# Substitutions in a nanobody designed against a YHS domain protein

Our target was a YHS domain protein from Flavobacteriaceae.

Target sequence: MWMSFEFYGQQEAIYNEQNGFIAKGYDVVSYFEKKPEKGIFNFKVNYKGAHLMFSSQVHLELFNSDPEKYFPQYGGWCAYAMAVSGQKVHVNPKTYEIRDAKLYLFYNRYFDNTYSKWLNENPEKLGLQADKYWDQIKNSL

Starting nanobody, numbered sequentially along the chain as the target is: QVQLVESGGGLVQAGGSLRLSCAASGSTSSIYAMGWYRQAPGKQRELVAAIFNDGSTRYADSVKGRFTLSRDNAKNTVYLQMNSLKPEDTAVYYCNVSGTSSYWGQGTQVTVSS

A model of the two together, with the target as the first chain:
Amino acid sequence: MWMSFEFYGQQEAIYNEQNGFIAKGYDVVSYFEKKPEKGIFNFKVNYKGAHLMFSSQVHLELFNSDPEKYFPQYGGWCAYAMAVSGQKVHVNPKTYEIRDAKLYLFYNRYFDNTYSKWLNENPEKLGLQADKYWDQIKNSL
Amino acid sequence: QVQLVESGGGLVQAGGSLRLSCAASGSTSSIYAMGWYRQAPGKQRELVAAIFNDGSTRYADSVKGRFTLSRDNAKNTVYLQMNSLKPEDTAVYYCNVSGTSSYWGQGTQVTVSS
């Protein structure tokens, strides 16, 4: 059983840590090489309270040199759900887009591929909507 | 934390019907989708049906037209009405919720005899 949830009713997590890590433990640098790979425990970083893993020392060092370049948009929550309603929804780490040098992650489960919806519903417009919701979430904290 | 309570499984003859329920409680505002998976012995767990916050539904091709998923929003409960059951529908049926996190029920056995 996960540690007692005396803390559950106090505060929602701002960043999406699935299995304890951003992008469900995938190496966020590897997305920018268009070959997303799982990280390994040897190469871990804590960045502003979020935990990340990398597949190599080189990727860990690249992240540390410019973390905001590689950190996924919207704390790693589904970009489509953020755009539509500002809801924090977990992601499939294999469903992603690099757009304008930014990493977006998407929910993709139950035959609901939100990346397909994102592409079909004007990603530039949805991105602006998601930015507004995410700013509201960050500013409320 | 979302807690799930499943019910409604059992033994039924081919051509018959069953209705499964899954009631969610706890942090239910974090739910994006609720649905059912099933797993027959020796096979991989497969999606059966899901319902989303906007009320839209998805069904596996093998159950379309025979199974209907509905939601009681006041109770955060989904119901899977299974009609025209076939022996191939025999499996353990698992409720799942997904959203901010994912949670699974313990499963309920459905057995369809010839």
């Amino acid at each position: 059983m996960w540690m007692s949830f005396e803390f559950y009713g106090q505060q929602e997590a701002i960043y999406n840590e699935q299995n304890g890590f951003i992008a469900k433990g995938y190496d966020v640098v590897s997305y920018f090489e268009k070959k997303p790979e799982k990280g390994i425990f040897n190469f871990k970083v804590n960045y502003k309270g979020a935990h990340l893993m990398f597949s190599s020392q080189v990727h860990l060092e690249l992240f540390n040199s410019d973390p905001e370049k590689y950190f996924p948009q919207y704390g790693g929550w589904c970009a489509y759900a953020m755009a539509v309603s500002g809801q924090k929804v977990h992601v499939n780490p294999k469903t992603y887009e690099i757009r304008d040098a930014k990493l977006y992650l998407f929910y993709n489960r139950y035959f609901d591929n939100t990346y397909s919806k994102w592409l079909n519903e004007n990603p530039e417009k949805l991105g602006l909507q998601a930015d507004k919701y995410w700013d509201q979430i960050k500013n409320s904290l | 934390q979302v807690q799930l309570v499943e019910s409604g499984g059992g033994l039924v003859q081919a051509g018959g019907s069953l209705r499964l329920s899954c009631a969610a409680s706890g942090s239910t505002s974090s739910i994006y989708a609720m649905g059912w998976y099933r797993q027959a012995p020796g096979k991989q767990r497969e999606l059966v049906a899901a319902i989303f916050n906007d009320g839209s539904t998805r069904y596996a091709d093998s159950v379309k037209g025979r199974f209907t998923l509905s939601r009681d929003n006041a109770k955060n409960t989904v119901y899977l009405q299974m009609n025209s059951l076939k022996p191939e529908d025999t499996a353990v049926y698992y409720c799942n919720v997904s959203g901010t996190s994912s949670y699974w029920g313990q499963g309920t056995q459905v057995t369809v005899s010839s």

Every structure and outcome here was computed rather than measured, with the effect of each substitution judged from a prediction of the complex.

## Tyrosine in place of Arg58

Let's begin in the nanobody's second binding loop, CDR2, with tyrosine in place of Arg58. The arginine rested against the target's Phe111, and its positive charge lay close to another, on the target's Lys117.

This mutant ranked lower than the starting design, which remained our incumbent, the best design so far. The calculation could no longer place the nanobody with confidence, so we had no new contacts to read. Removing a clash of charges sounds helpful, but perhaps the flexible arginine fitted against Phe111 in a way that a rigid ring could not.

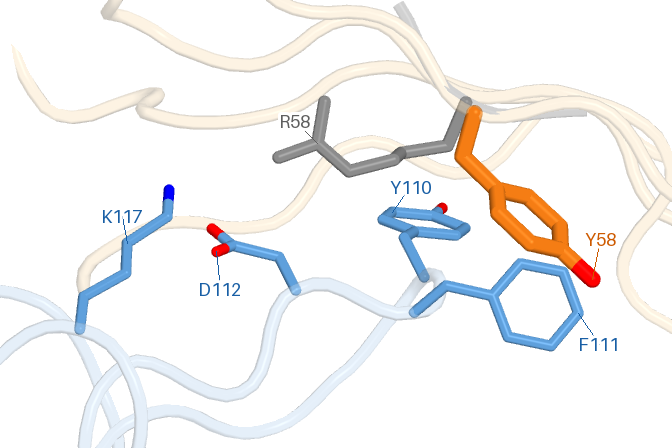
Tyrosine in place of Arg58, laid onto the earlier design's pose near the target's Tyr110, Phe111, Asp112 and Lys117, with the old side chain gray, the new one orange and the target's residues blue. Here and below, any dashes link polar atoms that lie close in one sampled model; the discussion ignores those that don't recur across predictions.

## Phenylalanine in place of Ala50

In the same loop, the next mutant had phenylalanine in place of Ala50, a small residue that made no consistent contact with the target.

The calculation disfavored it, and the alanine stayed. No dependable binding arrangement emerged. A large ring may have crowded the interface or the nanobody's own side chains, though the contacts could not tell us.

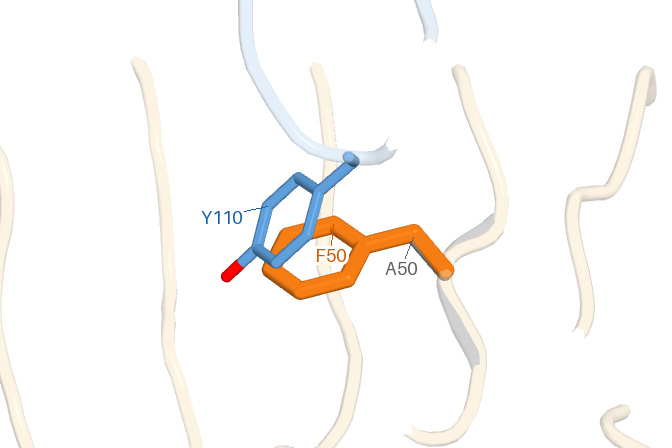
Phenylalanine in place of Ala50, laid onto the earlier design's pose beside the target's Tyr110.

## Glutamate in place of Val97

Now to CDR3, and glutamate in place of Val97. This valine had no regular partner on the target either.

The mutant was predicted to bind worse and was set aside. Its position on the target was uncertain, so any explanation is a guess. Valine suits an extended backbone, and a flexible, charged replacement might have unsettled the base of the loop.

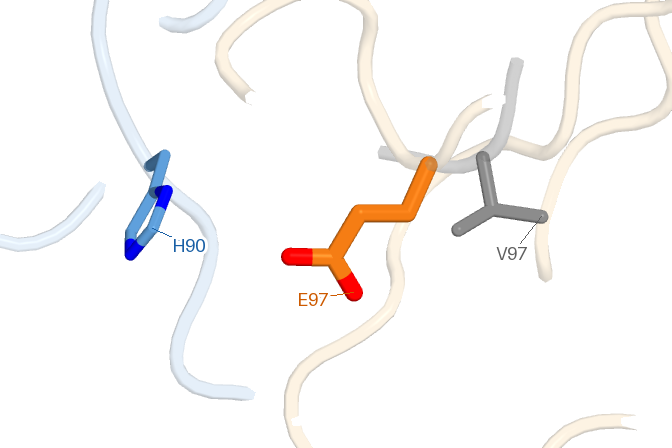
Glutamate in place of Val97, shown with the target's His90.

## Tryptophan in place of Ser98

One residue along, we come to tryptophan in place of Ser98. The serine formed a hydrogen bond with the target's Tyr107.

The modelled interface deteriorated, and the starting design held its place. Here too, the complex could not be modelled reliably. The likely trouble was that a bulky, rigid ring system fitted poorly where a small polar group had been bonding to the target.

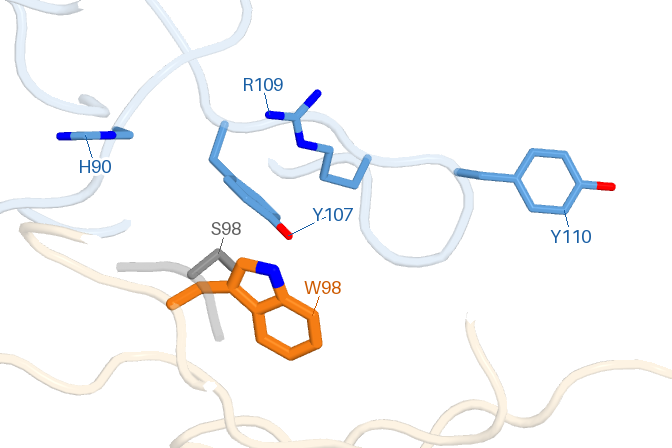
Tryptophan in place of Ser98, shown with the target's His90, Tyr107, Arg109 and Tyr110.

## Valine in place of Tyr32

What about CDR1? This mutant carried valine in place of Tyr32, which lay against the target's Val89 and Tyr107 and hydrogen-bonded to its Asp112.

The substitution was computed to be unfavorable, so the tyrosine was kept. The prediction settled on no trustworthy pose. Valine is hydrophobic, but it is short and has no hydroxyl, so it probably could not replace either the ring's broad surface or its polar tip.

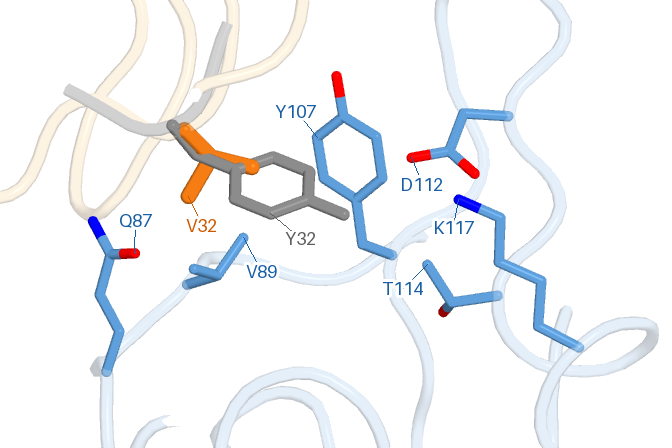
Valine in place of Tyr32, laid onto the earlier design's pose among the target's Gln87, Val89, Tyr107, Asp112, Thr114 and Lys117.

## Alanine in place of Thr100

Back in CDR3, consider alanine in place of Thr100. The threonine leaned on the target's Trp77 and made a hydrogen bond to the backbone of the target's Lys88.

This mutant ranked higher and became the incumbent. Alanine kept the contact with Trp77, although the threonine's hydrogen bond was gone, and the nanobody's Ser98 now packed against the target's Tyr107. My reading is that a methyl group was enough for the tryptophan, and that the smaller side chain let the loop settle more comfortably.

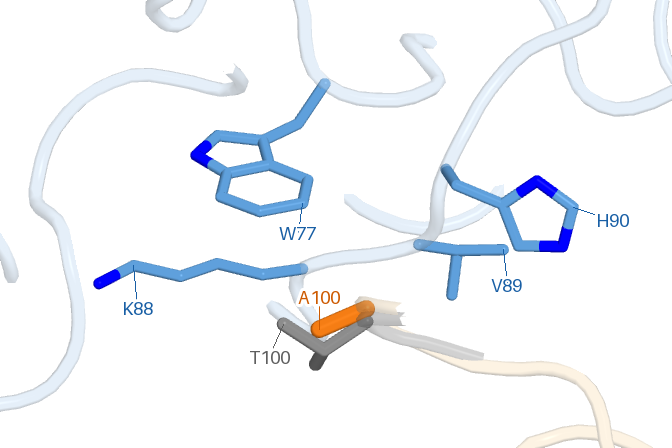
Alanine in place of Thr100, shown with the target's Trp77, Lys88, Val89 and His90.

## Glutamate in place of Ser98

With Ala100 on board, the next substitution was glutamate in place of Ser98, the serine we just saw resting on the target's Tyr107.

The modelled interface improved, and the glutamate was carried forward. It still lay against Tyr107, but it also hydrogen-bonded to the target's His90 and formed a salt bridge with the target's Arg109. Compare that with the earlier tryptophan, bearing in mind that it was tried before Ala100 arrived. This site seemed to welcome a longer side chain provided it was slender and ended in a charge that complemented its neighbors.

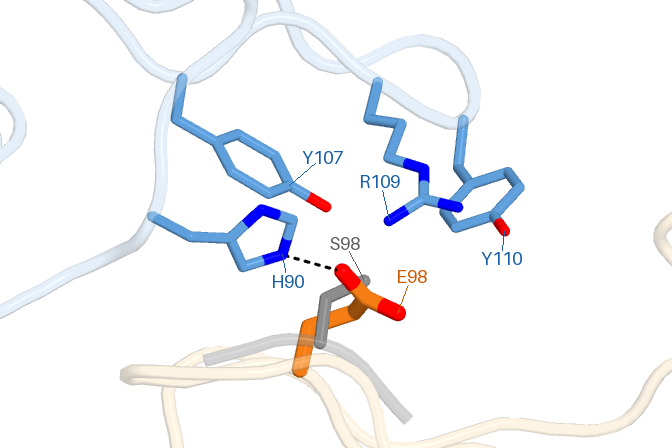
Glutamate in place of Ser98, shown with the target's His90, Tyr107, Arg109 and Tyr110.

## Glutamate in place of Ser102

Further along CDR3 came glutamate in place of Ser102. In the incumbent, this serine only grazed the target's His90 and Arg109.

The mutant ranked about level, so the incumbent stood. The new glutamate did form a salt bridge with Arg109. But the nanobody's Glu98 already paired with that arginine, and another acid may have added too little to repay the cost of giving up its surrounding water.

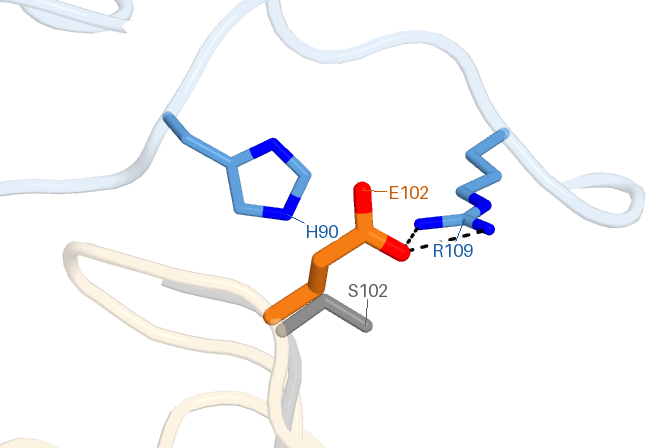
Glutamate in place of Ser102, shown with the target's His90 and Arg109.

## Aspartate in place of Ser30

Over in CDR1, we had aspartate in place of Ser30, which was linked to the target's Gln87 by a backbone hydrogen bond.

Predicted binding was essentially unchanged, and the serine stayed. The aspartate merely brushed the target's Gln87 and Lys88, without that hydrogen bond and without a salt bridge to the lysine. Presumably the short acid found no useful partner, and the lost bond mattered little by itself.

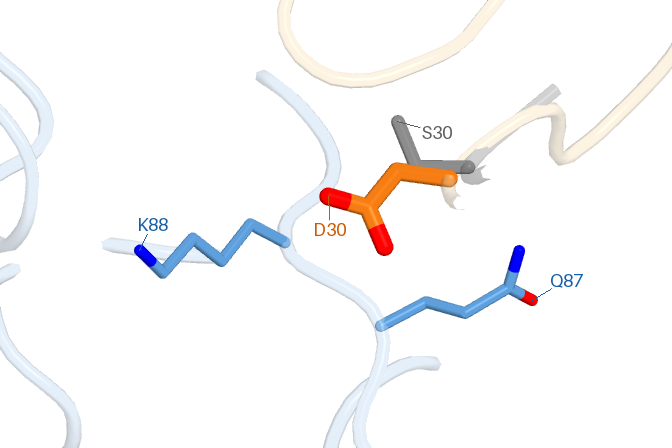
Aspartate in place of Ser30, shown with the target's Gln87 and Lys88.

## Valine in place of Tyr32, alongside Glu98 and Ala100

Valine in place of Tyr32 then came up again, now in a nanobody carrying Glu98 and Ala100. The tyrosine still touched the target's Val89 and Tyr107 and bonded to its Asp112.

The mutant ranked below the incumbent and was dropped. This time we could inspect the contacts: valine reached Val89 but neither Tyr107 nor Asp112. Elsewhere, the backbone bond to the target's Gln87 passed from the nanobody's Ser30 to its Ser29, and framework residue Leu47 lost touch with the target's Phe111. The nanobody's Tyr37 gained a hydrogen bond to the target's Tyr110, and Glu98 packed against the target's Arg109. Those gains apparently could not make up for the tyrosine's reach.

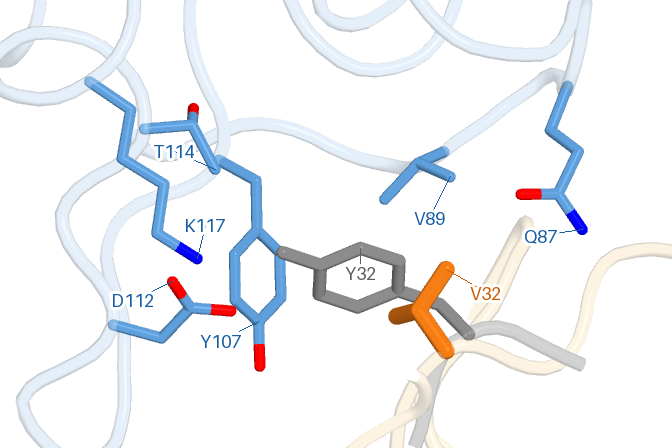
Valine in place of Tyr32, shown with the target's Gln87, Val89, Tyr107, Asp112, Thr114 and Lys117.

## Arginine in place of Ser30

Next was arginine in place of Ser30, whose link to the target was still the backbone hydrogen bond with Gln87.

The calculation favored this mutant, and it took over as the incumbent. Arginine kept that bond, lay against Gln87 and added a hydrogen bond to the backbone of the target's Ser85. The nanobody also shifted, with its Ser29 now bonding to the target's Glu12 and its Ser102 resting on the target's His90. Unlike aspartate, arginine is long and carries hydrogen-bond donors at its tip, which plausibly explains the gain, though the shift may have contributed.

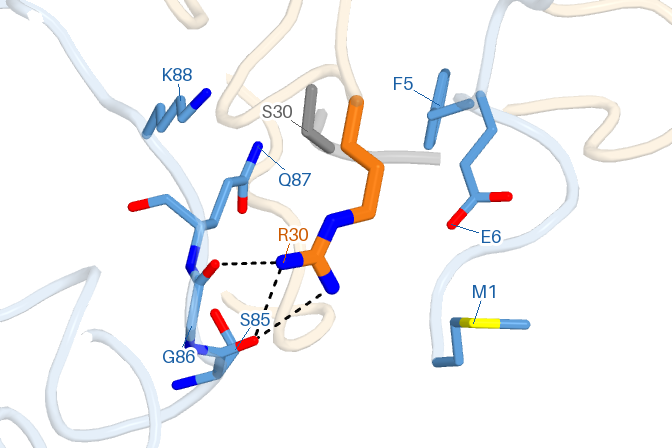
Arginine in place of Ser30, shown with the target's Met1, Phe5, Glu6, Ser85, Gly86, Gln87 and Lys88.

## Glutamate in place of Ser102, alongside Arg30

In this shifted pose, glutamate in place of Ser102 met a different setting. The serine now packed against the target's His90 and hydrogen-bonded to its Arg109.

The calculation showed no real preference, and the incumbent was retained. Glutamate preserved the His90 contact and turned the bond to Arg109 into a salt bridge. Trading one polar interaction for another, at an arginine already paired, seemed to be an even exchange.

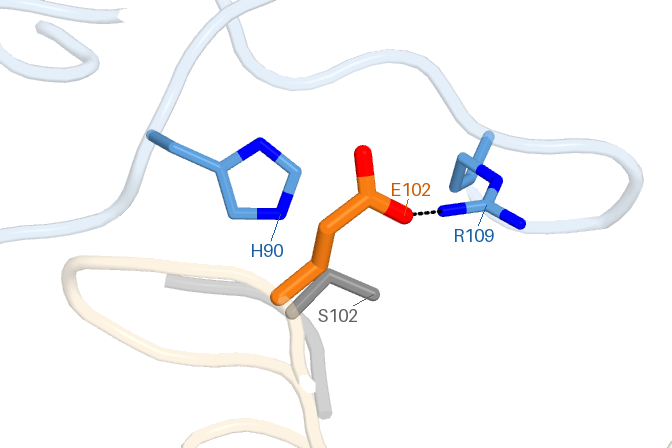
Glutamate in place of Ser102 in the Arg30 design, shown with the target's His90 and Arg109.

## Arginine in place of Ser101

The neighboring CDR3 position received arginine in place of Ser101, a residue in only glancing contact with the target's His90.

The modelled interface was neither better nor worse, so the substitution was not adopted. For all its length, arginine only skimmed His90 as well. It probably faced mostly solvent, with nothing to grip.

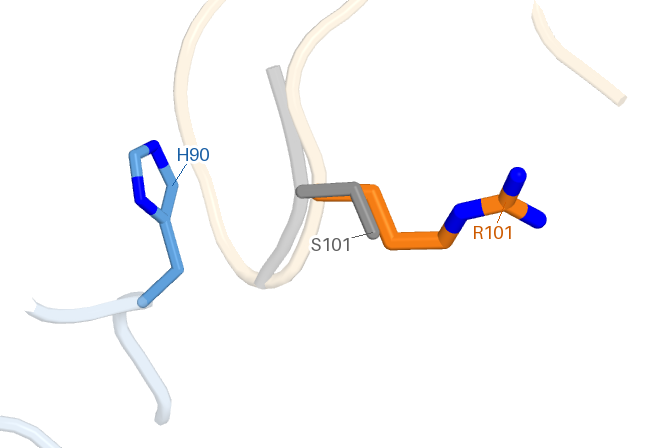
Arginine in place of Ser101, shown with the target's His90.

## Leucine in place of Phe52

Returning to CDR2, take leucine in place of Phe52. In the incumbent, the phenylalanine ring sat against the target's Asp112.

This mutant was predicted to bind better, making it the new incumbent. Leucine sat against the same aspartate, while the nanobody's Trp104 lost its contact with the target's Tyr110. The contacts did not explain the gain. A smaller, more adaptable side chain may simply have fitted more easily.

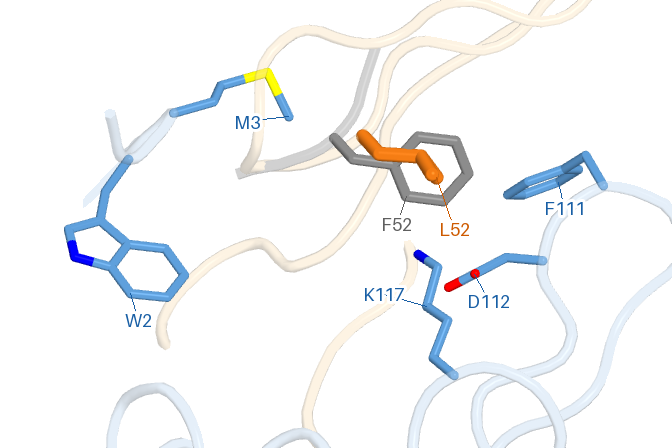
Leucine in place of Phe52, shown with the target's Trp2, Met3, Phe111, Asp112 and Lys117.

## Leucine in place of Arg30

With Leu52 installed, we come to leucine in place of Arg30 in CDR1. The arginine bonded to the backbone of the target's Ser85, packed against its Gln87 and made a backbone hydrogen bond to that glutamine.

The substitution was disfavored by the calculation, and arginine remained. Leucine had only faint contact with the target's Glu12 and Gln87, and the hydrogen bonds were gone. Together with serine and aspartate, this suggested that the position benefited from length combined with a hydrogen-bonding tip, which hydrophobic bulk could not replace.

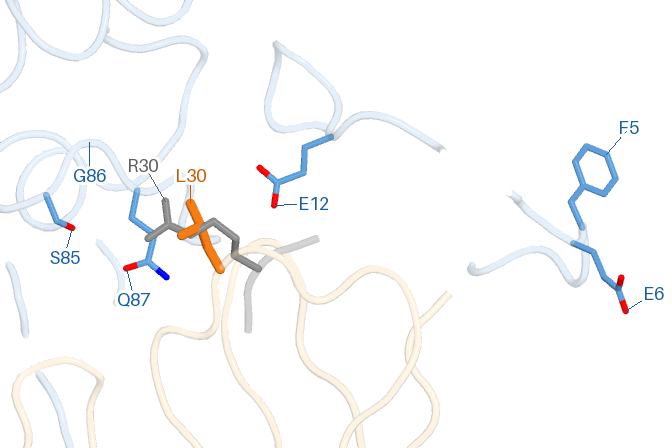
Leucine in place of Arg30, shown with the target's Phe5, Glu6, Glu12, Ser85, Gly86 and Gln87.

## Glutamate in place of Ser102, alongside Arg30 and Leu52

Glutamate in place of Ser102 was also tried in this incumbent, where the serine rested against the target's His90.

The two designs ranked about the same, and the serine was kept. Glutamate formed its salt bridge with the target's Arg109 but gave up the packing on His90. Across these backgrounds, then, a salt bridge appearing in the model was no guarantee of better predicted binding.

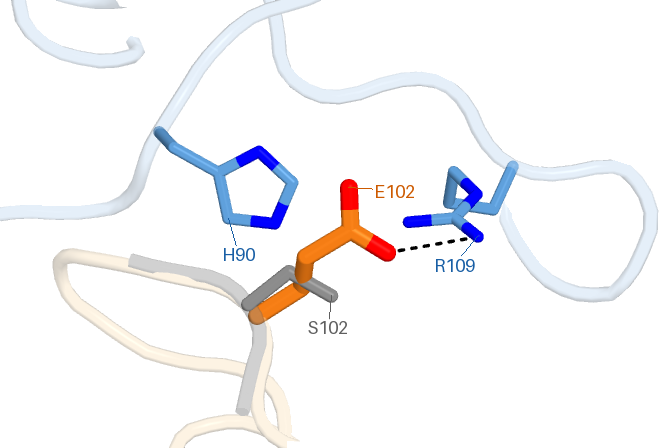
Glutamate in place of Ser102 in the Leu52 design, shown with the target's His90 and Arg109.

## What this target wants from a binder

The best design overall carried Arg30, Leu52, Glu98 and Ala100. It ranked far higher than the starting nanobody, and its interface was predicted with confidence.

Final sequence: QVQLVESGGGLVQAGGSLRLSCAASGSTSRIYAMGWYRQAPGKQRELVAAILNDGSTRYADSVKGRFTLSRDNAKNTVYLQMNSLKPEDTAVYYCNVEGASSYWGQGTQVTVSS

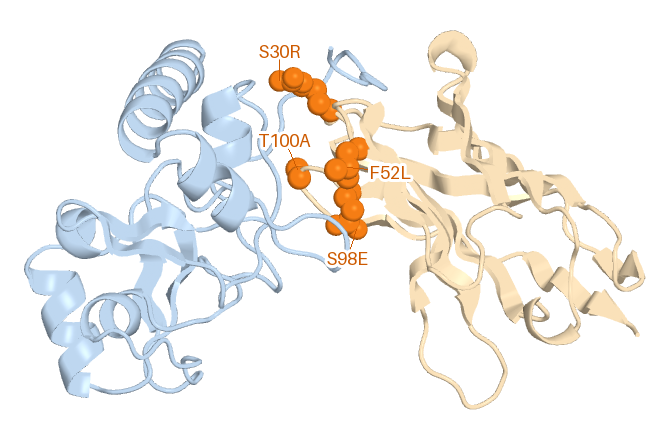
The whole final complex, with the target pale blue, the nanobody pale orange and the side chains that differ from the start as orange spheres.

So what should you take away? The modelled site was made mostly of target loops, and their backbone mattered as a bonding surface. In the final design, the nanobody's Gly99 and Ala100 paired backbone to backbone with the target's His90 and Lys88, while its Arg30, Ile31 and Asn53 hydrogen-bonded to the target's Gln87.

In CDR1, the predictions favored a long hydrogen-bond donor at position 30, reaching the target's Ser85, and tyrosine at 32, spanning the target's Gln87, Val89, Tyr107 and Asp112. In CDR3, they favored glutamate at 98, among the target's His90, Tyr107 and Arg109, and a small side chain at 100, against its Trp77. In CDR2, they preferred leucine to phenylalanine at 52, and kept Arg58, which joined the nanobody's Leu47 against the target's Phe111 despite the like charge nearby.

The predictions argued against large rings at nanobody positions 50, 58 and 98, an acid at 97, valine at 32 and leucine in place of Arg30. They were indifferent to aspartate in place of Ser30, arginine at 101 and glutamate at 102. Added charge was favored where it engaged several features of the target at once and met a need that the nanobody had not already filled.